The target is a hydrogenase sequence, possibly a single domain: MCLAIPAKVLELNGNVAKVDFGQGVAREVNIMLVEAKVGDYVLVHAGYAIEKLDQKAAEESLNTWREILEQS

The starting binder is an antibody Fv: VH: EVQLVQSGAEVKKPGESLKISCKGSGYNFLDYGIGWVRQMPGKGLEWMGMILIHFGETRYSPSFQGQVTISADKSITTAYLQWSSLKASDTAMYYCARVEFNEFGMKLEPWGQGTLVTVSS VL: DIVMTQTPLSSPVTLGQPASISCRSSQSLFLKEGYTSLSWLQQRPGQPPRLLIYKASTRYSGVPDRFSGSGAGTDFTLKISRVEAEDVGVYYCMQDEQLPDTFGGGTKVEIK

Here is the predicted structure of the unmutated complex.
Amino acid sequence: MCLAIPAKVLELNGNVAKVDFGQGVAREVNIMLVEAKVGDYVLVHAGYAIEKLDQKAAEESLNTWREILEQS
Amino acid sequence: EVQLVQSGAEVKKPGESLKISCKGSGYNFLDYGIGWVRQMPGKGLEWMGMILIHFGETRYSPSFQGQVTISADKSITTAYLQWSSLKASDTAMYYCARVEFNEFGMKLEPWGQGTLVTVSS
Amino acid sequence: DIVMTQTPLSSPVTLGQPASISCRSSQSLFLKEGYTSLSWLQQRPGQPPRLLIYKASTRYSGVPDRFSGSGAGTDFTLKISRVEAEDVGVYYCMQDEQLPDTFGGGTKVEIK
Repeated sequence: MCLAIPAKVLELNGNVAKVDFGQGVAREVNIMLVEAKVGDYVLVHAGYAIEKLDQKAAEESLNTWREILEQS
Repeated sequence: EVQLVQSGAEVKKPGESLKISCKGSGYNFLDYGIGWVRQMPGKGLEWMGMILIHFGETRYSPSFQGQVTISADKSITTAYLQWSSLKASDTAMYYCARVEFNEFGMKLEPWGQGTLVTVSS
Repeated sequence: DIVMTQTPLSSPVTLGQPASISCRSSQSLFLKEGYTSLSWLQQRPGQPPRLLIYKASTRYSGVPDRFSGSGAGTDFTLKISRVEAEDVGVYYCMQDEQLPDTFGGGTKVEIK
């Protein structure tokens, strides 16, 4: 099962967003399925965003995922 | 071999309900979506919508929103297209196609063999 | 919705001669540098569609090299370098830049 990881939208260019997974690591992600703006949070799966998140929930989720990413 | 096998042809009357199926095999069903495409007699292709299987997320074309329901049963690797009340204008061939969706976009392959739905008095 | 316009509607060709099909989108089909949100499908008589080309120019596995796709932005072309009898059918362009996915009206290729 592939995980969906929250990320913050930093930049947009068409259907491609540069997103931050909370560790200063930016990745390009396809956002065709969501209406996102710079500053929004999205759940990312396999290189595409599946859902836009409420900001409070996203910030809480990113704090949770910080420890997981550091352990890998 | 990756395959999509659709349920058989249907002859229905206006006002009846209908649920047609698309069974996937030969691949990990959860890793892909299933899209539905209508082809009216003698006409081109129309994208109706899709379901992303793993998350249960659906997306509908505005022309079909509220007109049909797309669903799936993960346990039998099957997606469905259903109408609560058929109209004669629903007479068409209906195809399912596997959706690969990633950072490079969307691919529709393979396609099912099609299900002919005929709705007449 | 992005409108996809195909020309010609019908392309009768002599066996062994080239065919060229044009597709124009109402908006740019740019996903990112090097990738374009355009596919070509073939529907042989009595058969479901099948994928030929994706990302405007990438041939799908098992597709003969006589099929080639080109173009960028809003103007795209499918070429068949030497038409064979098995190439008879209707060809569709499709965009996935913006939902809903939309198709061109189709181009019928037939042997004259």

The site combines target strand residues, including Val16, Glu28, Asn30, His45, Tyr48, Ile50 and Glu51, with loop residues such as Ala4, Asn15, Met32 and Leu33. At the start, CDR-H2 covers the area around Ile50, CDR-H3 lies against Met32, Leu33 and Tyr48, and the VL loops reach Asn15, Val16, Glu28 and Met32.

Binder residues carry a VH or VL label, and unlabelled residues belong to the target. Numbering runs sequentially along each chain, without an antibody scheme. All structures and binding effects here are computed, and none has been measured. Each mutant is built on the template, meaning the best design so far, and compared with it.

Basically, VH Phe101Trp pushes predicted binding downward. The phenylalanine in CDR-H3 rests against Leu33 and Tyr48, whereas the tryptophan mutant cannot be placed reliably on the target. The larger ring may be too bulky for that space. The starting design remains the template.

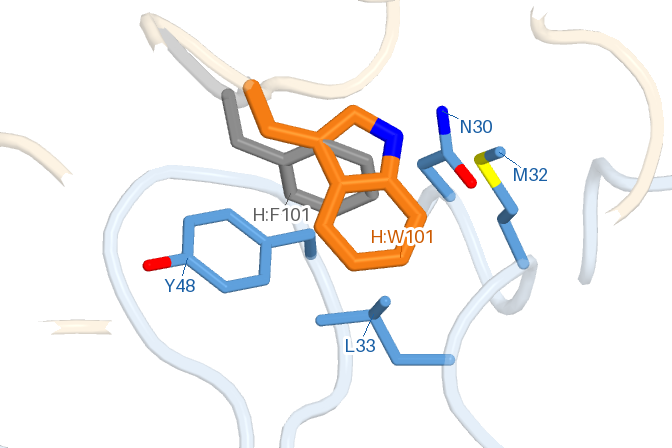
VH Phe101Trp overlaid on the earlier pose, with the old side chain gray, the new one orange, and target Asn30, Met32, Leu33 and Tyr48 blue. Only one of the repeated predictions is pictured each time, with dashes for its possible hydrogen bonds; a bond that most other predictions lack is treated as absent in the text.

What is modeled in this case is VL Glu97Thr, and it appears to leave binding about the same. The glutamate in CDR-L3 hydrogen bonds to Asn15 through both backbone and side chain. The mutant's docking is uncertain, so contacts cannot explain the tie, and the template keeps glutamate.

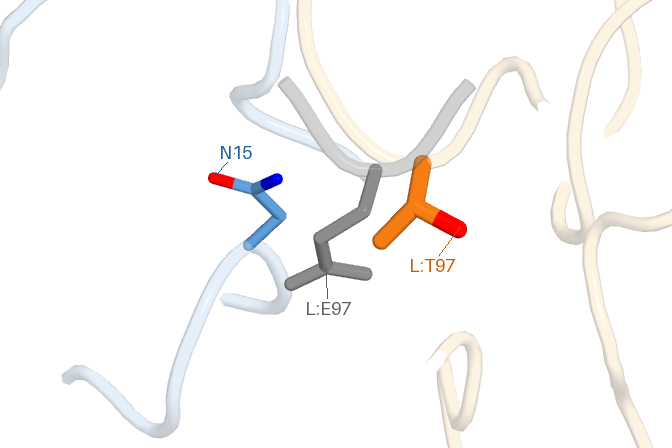
VL Glu97Thr beside target Asn15.

VH Phe55Met, compared with the template, produces roughly equivalent predicted binding. The phenylalanine in CDR-H2 covers Ala4, His45 and Ile50, and methionine keeps the latter two while trading Ala4 for Cys2. Nearby, VH Leu52 gains contact with Tyr48, VH His54 with His45, and VH Glu57 with Ile50. A flexible hydrophobic chain seems able to stand in for the ring, but it is not adopted.

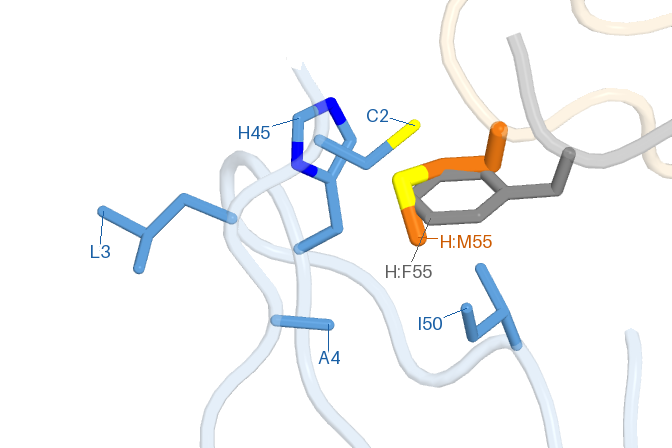
VH Phe55Met with target Cys2, Ala4, His45 and Ile50.

VH Glu103Lys weakens predicted binding. This CDR-H3 glutamate only grazes Asn30 and Gly47, and there is no dependable model of the lysine complex. A positive charge may be unwelcome at this spot, though such faint contacts do not establish a cause. The mutation is dropped.

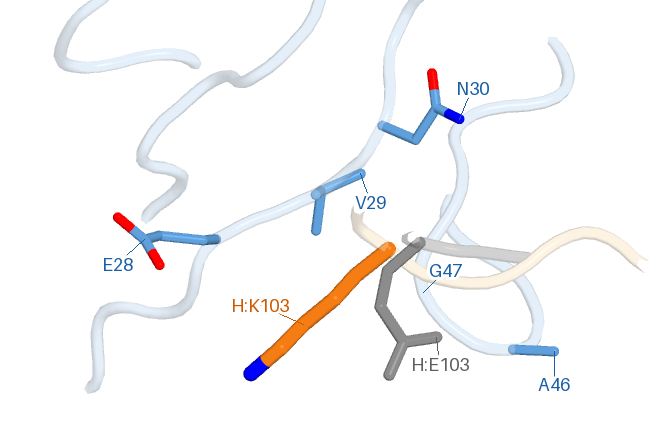
VH Glu103Lys near target Glu28, Asn30, Ala46 and Gly47.

As for VH Arg59Pro/VH Met106Glu, the prediction is that it hurts binding. In the template, the arginine hydrogen bonds to the Leu33 backbone and the methionine lies against Met32. How the mutant sits is unclear. Proline cannot donate that hydrogen bond, and glutamate would bring charge to a nonpolar contact, so either could be responsible. Neither is kept.

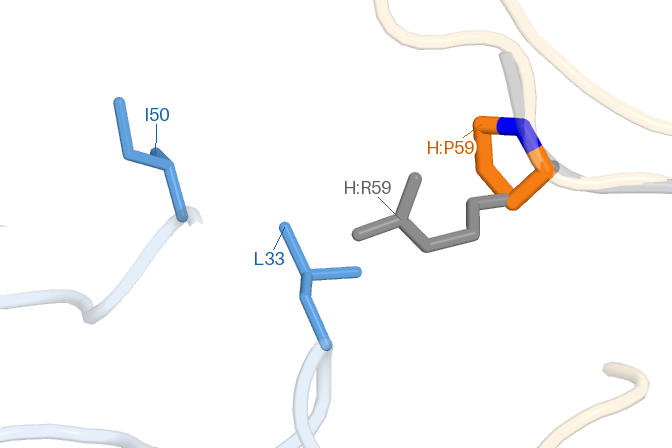
VH Arg59Pro overlaid on the earlier pose, with target Leu33 and Ile50.

Basically, VH Phe101Leu pushes predicted binding upward. Leucine keeps the contact with Tyr48 and gives up the one with Leu33. Meanwhile, VH Met50 picks up Leu33, VH Leu52 reaches Ile50, and VH Glu57 meets Glu51. A plausible reading is that a smaller hydrophobic residue in CDR-H3 lets CDR-H2 settle closer to the target. This mutant becomes the template.

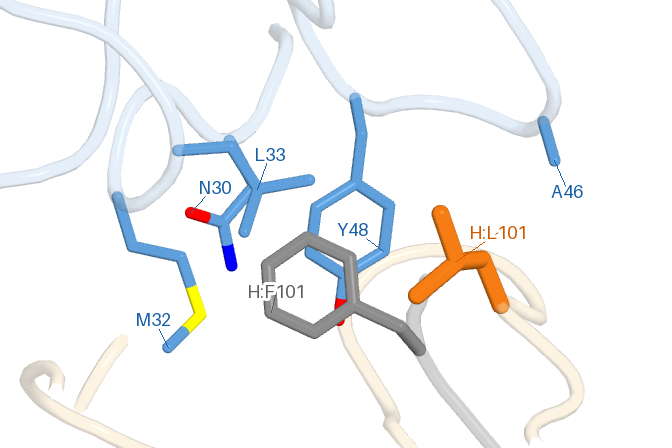
VH Phe101Leu among target Met32, Leu33, Ala46 and Tyr48.

Here the modeled mutation is VH Gly105Asn, and it appears to enhance binding. Both residues hydrogen bond to Tyr48 through their backbone, and the neighbouring VH Met106 now does so too. Since the asparagine side chain shows no contact of its own, the benefit may come from replacing a flexible glycine and steadying CDR-H3. It is carried forward.

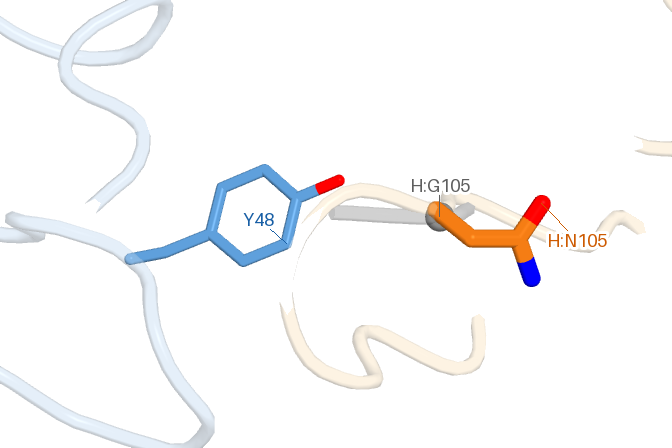
VH Gly105Asn next to target Tyr48.

VH Arg59Lys/VL Asp96Gly, set against the template, produces looser computed binding. Lysine reproduces the arginine's current contacts, bonding to the backbones of Leu33 and Ile50 and leaning on Leu33. The aspartate skims Met32 and Tyr48, while glycine skims only Met32. Elsewhere, VH Met106 loses its bond to Tyr48 and VL Leu31 loses contact with Asn15. That suggests the loops shift, but neither mutation can be blamed alone. Both are discarded.

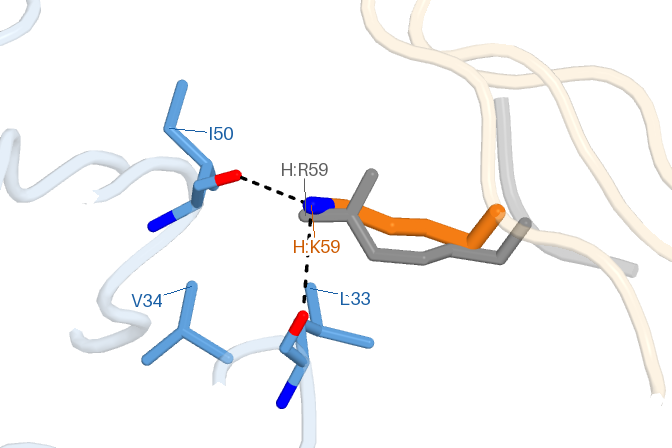
VH Arg59Lys with target Leu33, Val34 and Ile50.

VH Leu52Lys greatly weakens predicted binding. The leucine in CDR-H2 makes a hydrophobic contact with Ile50, and with lysine no trustworthy arrangement of the complex emerges. The likely cost is burying a charge against a nonpolar side chain that cannot compensate for lost water. Leucine stays.

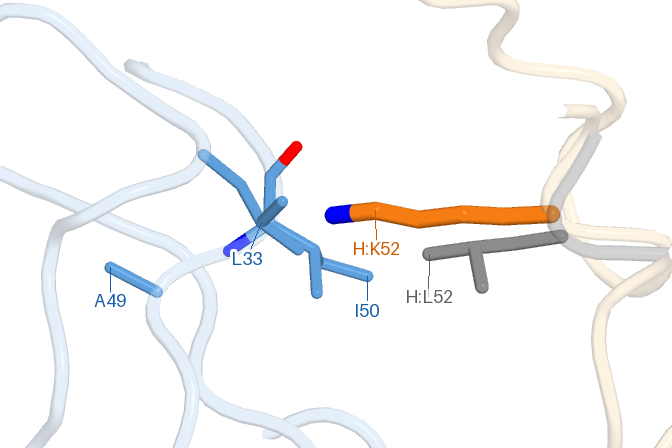
VH Leu52Lys overlaid on the earlier pose, with target Leu33, Ala49 and Ile50.

The computed verdict on VH Glu103Gly/VH Asn105Asp is that it seems not to matter for binding. Glycine preserves the backbone-to-backbone hydrogen bond that the glutamate now makes with Ala46, and aspartate preserves the backbone bond to Tyr48. Both interactions use the binder's main chain, which may explain the tolerance. The pair also leaves the loop's net charge intact. The template is unchanged.

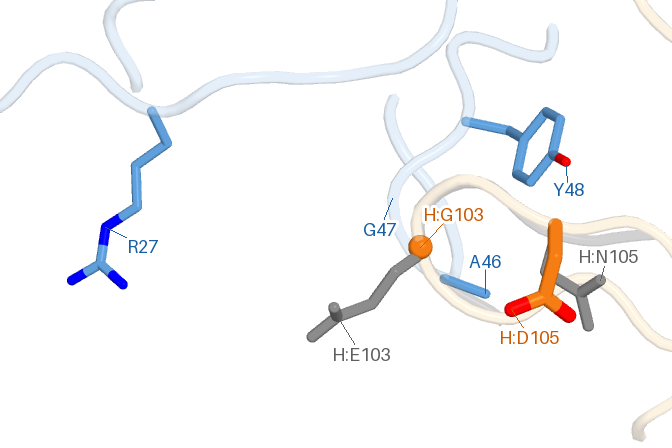
VH Glu103Gly/VH Asn105Asp with target Arg27, Ala46, Gly47 and Tyr48.

Basically, VL Glu97Tyr moves predicted binding upward. In this template the glutamate holds Asn15 only through a backbone hydrogen bond. Tyrosine retains it, adds a bond to the backbone of Asn15 and lies against that residue. A ring tipped with a hydroxyl seems to suit this polar loop by offering both surface and hydrogen bonding. It joins the template.

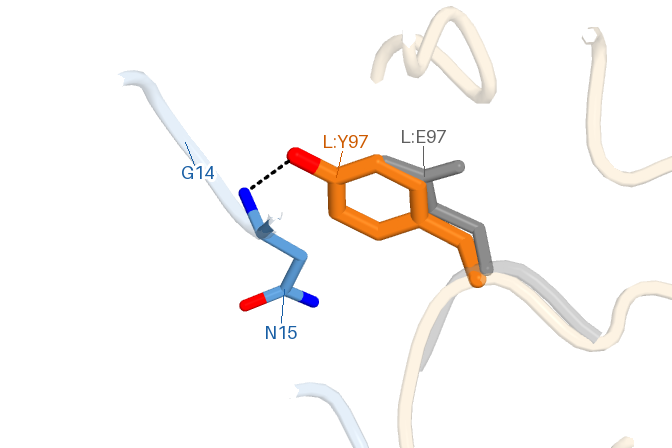
VL Glu97Tyr beside target Gly14 and Asn15.

What is modeled here is VH Leu101Lys, and it appears to impair binding. Lysine still touches Tyr48 and even adds hydrogen bonds to the backbone and side chain of His45. However, VH Met50 loses Leu33, VH Glu57 loses its packing with Glu51, and VH Met106 loses its bond to Tyr48. The new polar contacts apparently fail to pay for a charge in hydrophobic surroundings and the disturbed neighbours. Leucine is retained.

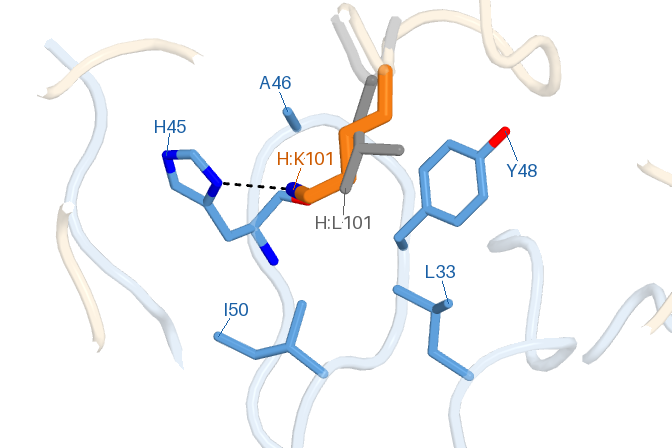
VH Leu101Lys among target Leu33, His45, Tyr48 and Ile50.

VH Glu57Ile/VL Asp101Leu, compared with the template, produces tighter predicted binding. The glutamate sits against Glu51, placing negative charges together. Isoleucine instead contacts Ile50, and VH Arg59 gains a salt bridge to Glu51. At VL position 101, both aspartate and leucine merely brush Met32. Relief of charge repulsion is an appealing explanation, but the mutations are not tested separately, so the credit belongs to the pair. Both go forward.

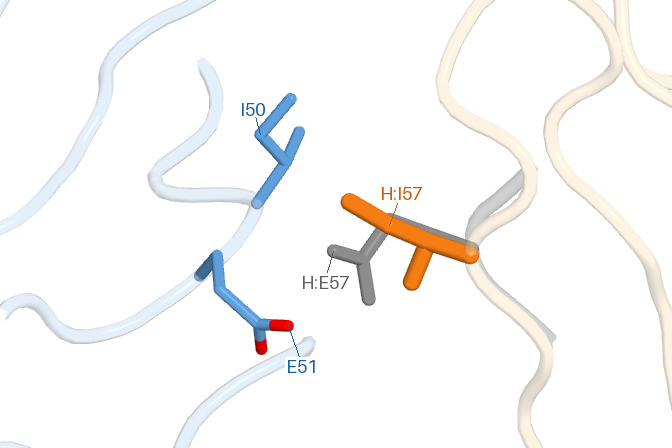
VH Glu57Ile with target Ile50 and Glu51.

VH Leu52Ile/VH Ile57Val has no appreciable effect on predicted binding. Isoleucine at VH position 52 keeps the Ile50 contact, valine touches Glu51 in place of Ile50, and VH Met50 slips off Leu33. This patch seems to accept modest changes of shape when the side chains stay aliphatic. The template stands.

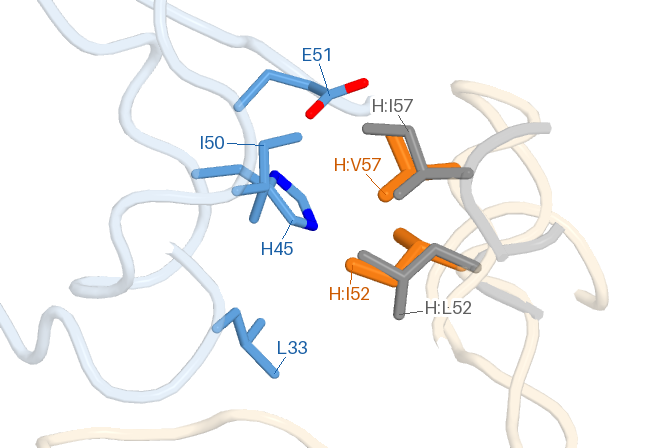
VH Leu52Ile/VH Ile57Val near target Leu33, His45, Ile50 and Glu51.

As for VL Lys32Ile, it seems not to matter for modeled binding. The lysine in CDR-L1 forms a salt bridge with Glu28, whereas isoleucine nestles against Val16 and Glu28. The added packing may roughly offset the lost charge pair. The template keeps lysine.

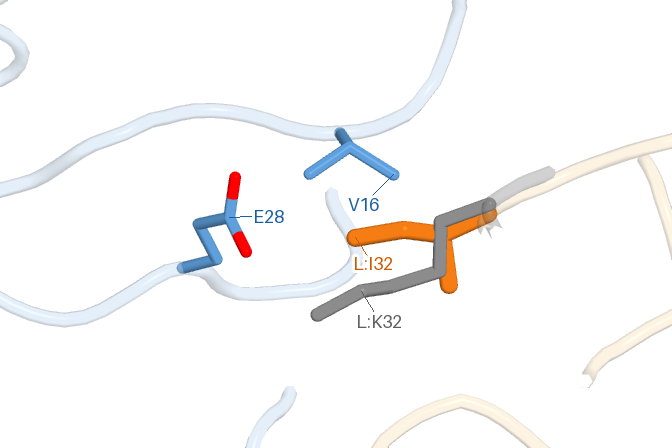
VL Lys32Ile beside target Val16 and Glu28.

Basically, VH Asn105Lys leaves predicted binding about where it is. The backbone hydrogen bond to Tyr48 survives, as it does with aspartate. This fits the idea that having a side chain here matters more than which one it is. Asparagine remains.

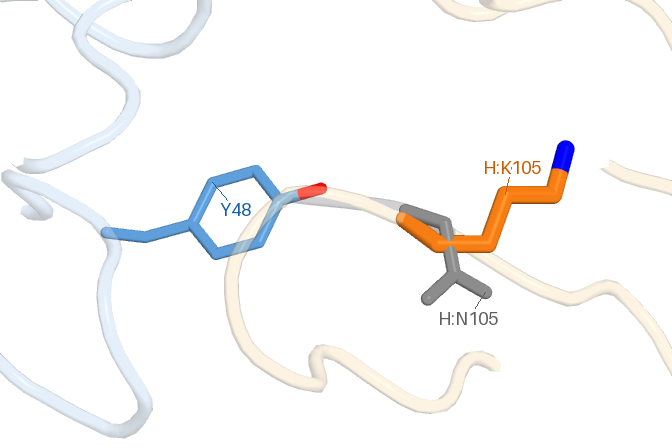
VH Asn105Lys next to target Tyr48.

VH Arg59Trp, relative to the template, produces about equivalent computed binding. Arginine bonds to the backbones of Leu33 and Ile50 and pairs with Glu51. Tryptophan keeps only the Leu33 bond but lays its ring against Leu33 and Ile50, while VH Ile57 gains contact with Glu51. Nonpolar surface apparently makes up for the lost polar interactions. Arginine is kept.

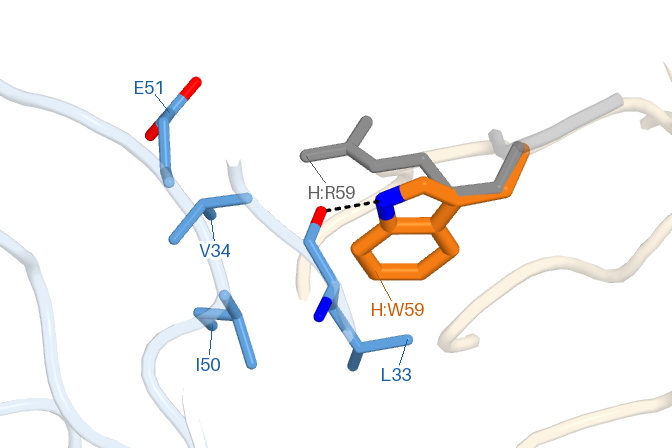
VH Arg59Trp with target Leu33, Val34, Ile50 and Glu51.

The best design overall carries VH Glu57Ile/Phe101Leu/Gly105Asn and VL Glu97Tyr/Asp101Leu. It is predicted to bind far better than the start, and its interface is modeled with confidence.

Its sequence is: VH: EVQLVQSGAEVKKPGESLKISCKGSGYNFLDYGIGWVRQMPGKGLEWMGMILIHFGITRYSPSFQGQVTISADKSITTAYLQWSSLKASDTAMYYCARVELNEFNMKLEPWGQGTLVTVSS VL: DIVMTQTPLSSPVTLGQPASISCRSSQSLFLKEGYTSLSWLQQRPGQPPRLLIYKASTRYSGVPDRFSGSGAGTDFTLKISRVEAEDVGVYYCMQDYQLPLTFGGGTKVEIK

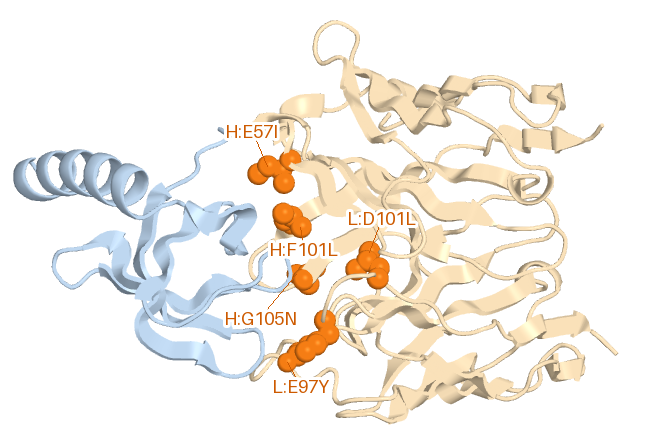
The final complex, with the target pale blue, the binder pale orange and side chains that differ from the start as orange spheres.

For this target, the predictions favor a hydrophobic CDR-H2 face over Leu33 and Ile50, made of VH Met50 and aliphatic residues at VH positions 52 and 57. Phenylalanine or methionine at VH position 55 extends that face toward Cys2 and His45. VH position 59 can use arginine or tryptophan, both of which donate a hydrogen bond to the Leu33 backbone.

In CDR-H3, they favor leucine against Tyr48 at VH position 101 and a residue other than glycine at VH position 105, with the loop's backbone bonded to Ala46 and Tyr48. VH Met106 covers Met32, and VH Phe104, which is never varied, spans Val16 and Glu28 through Asn30. On the VL side, tyrosine is preferred at position 97 against Asn15, while lysine or isoleucine serves at position 32 beside Glu28. VL Leu31 and VL Leu99 add packing, though neither is tested, and VL Leu101 is supported only together with VH Ile57.

The models argue against lysine at VH positions 52, 101 and 103, against a large ring at VH position 101, and probably against an acidic side chain facing Glu51. They also favor judging a mutation by its neighbours, since a new hydrogen bond can come with a loss of packing elsewhere and weaker predicted binding overall.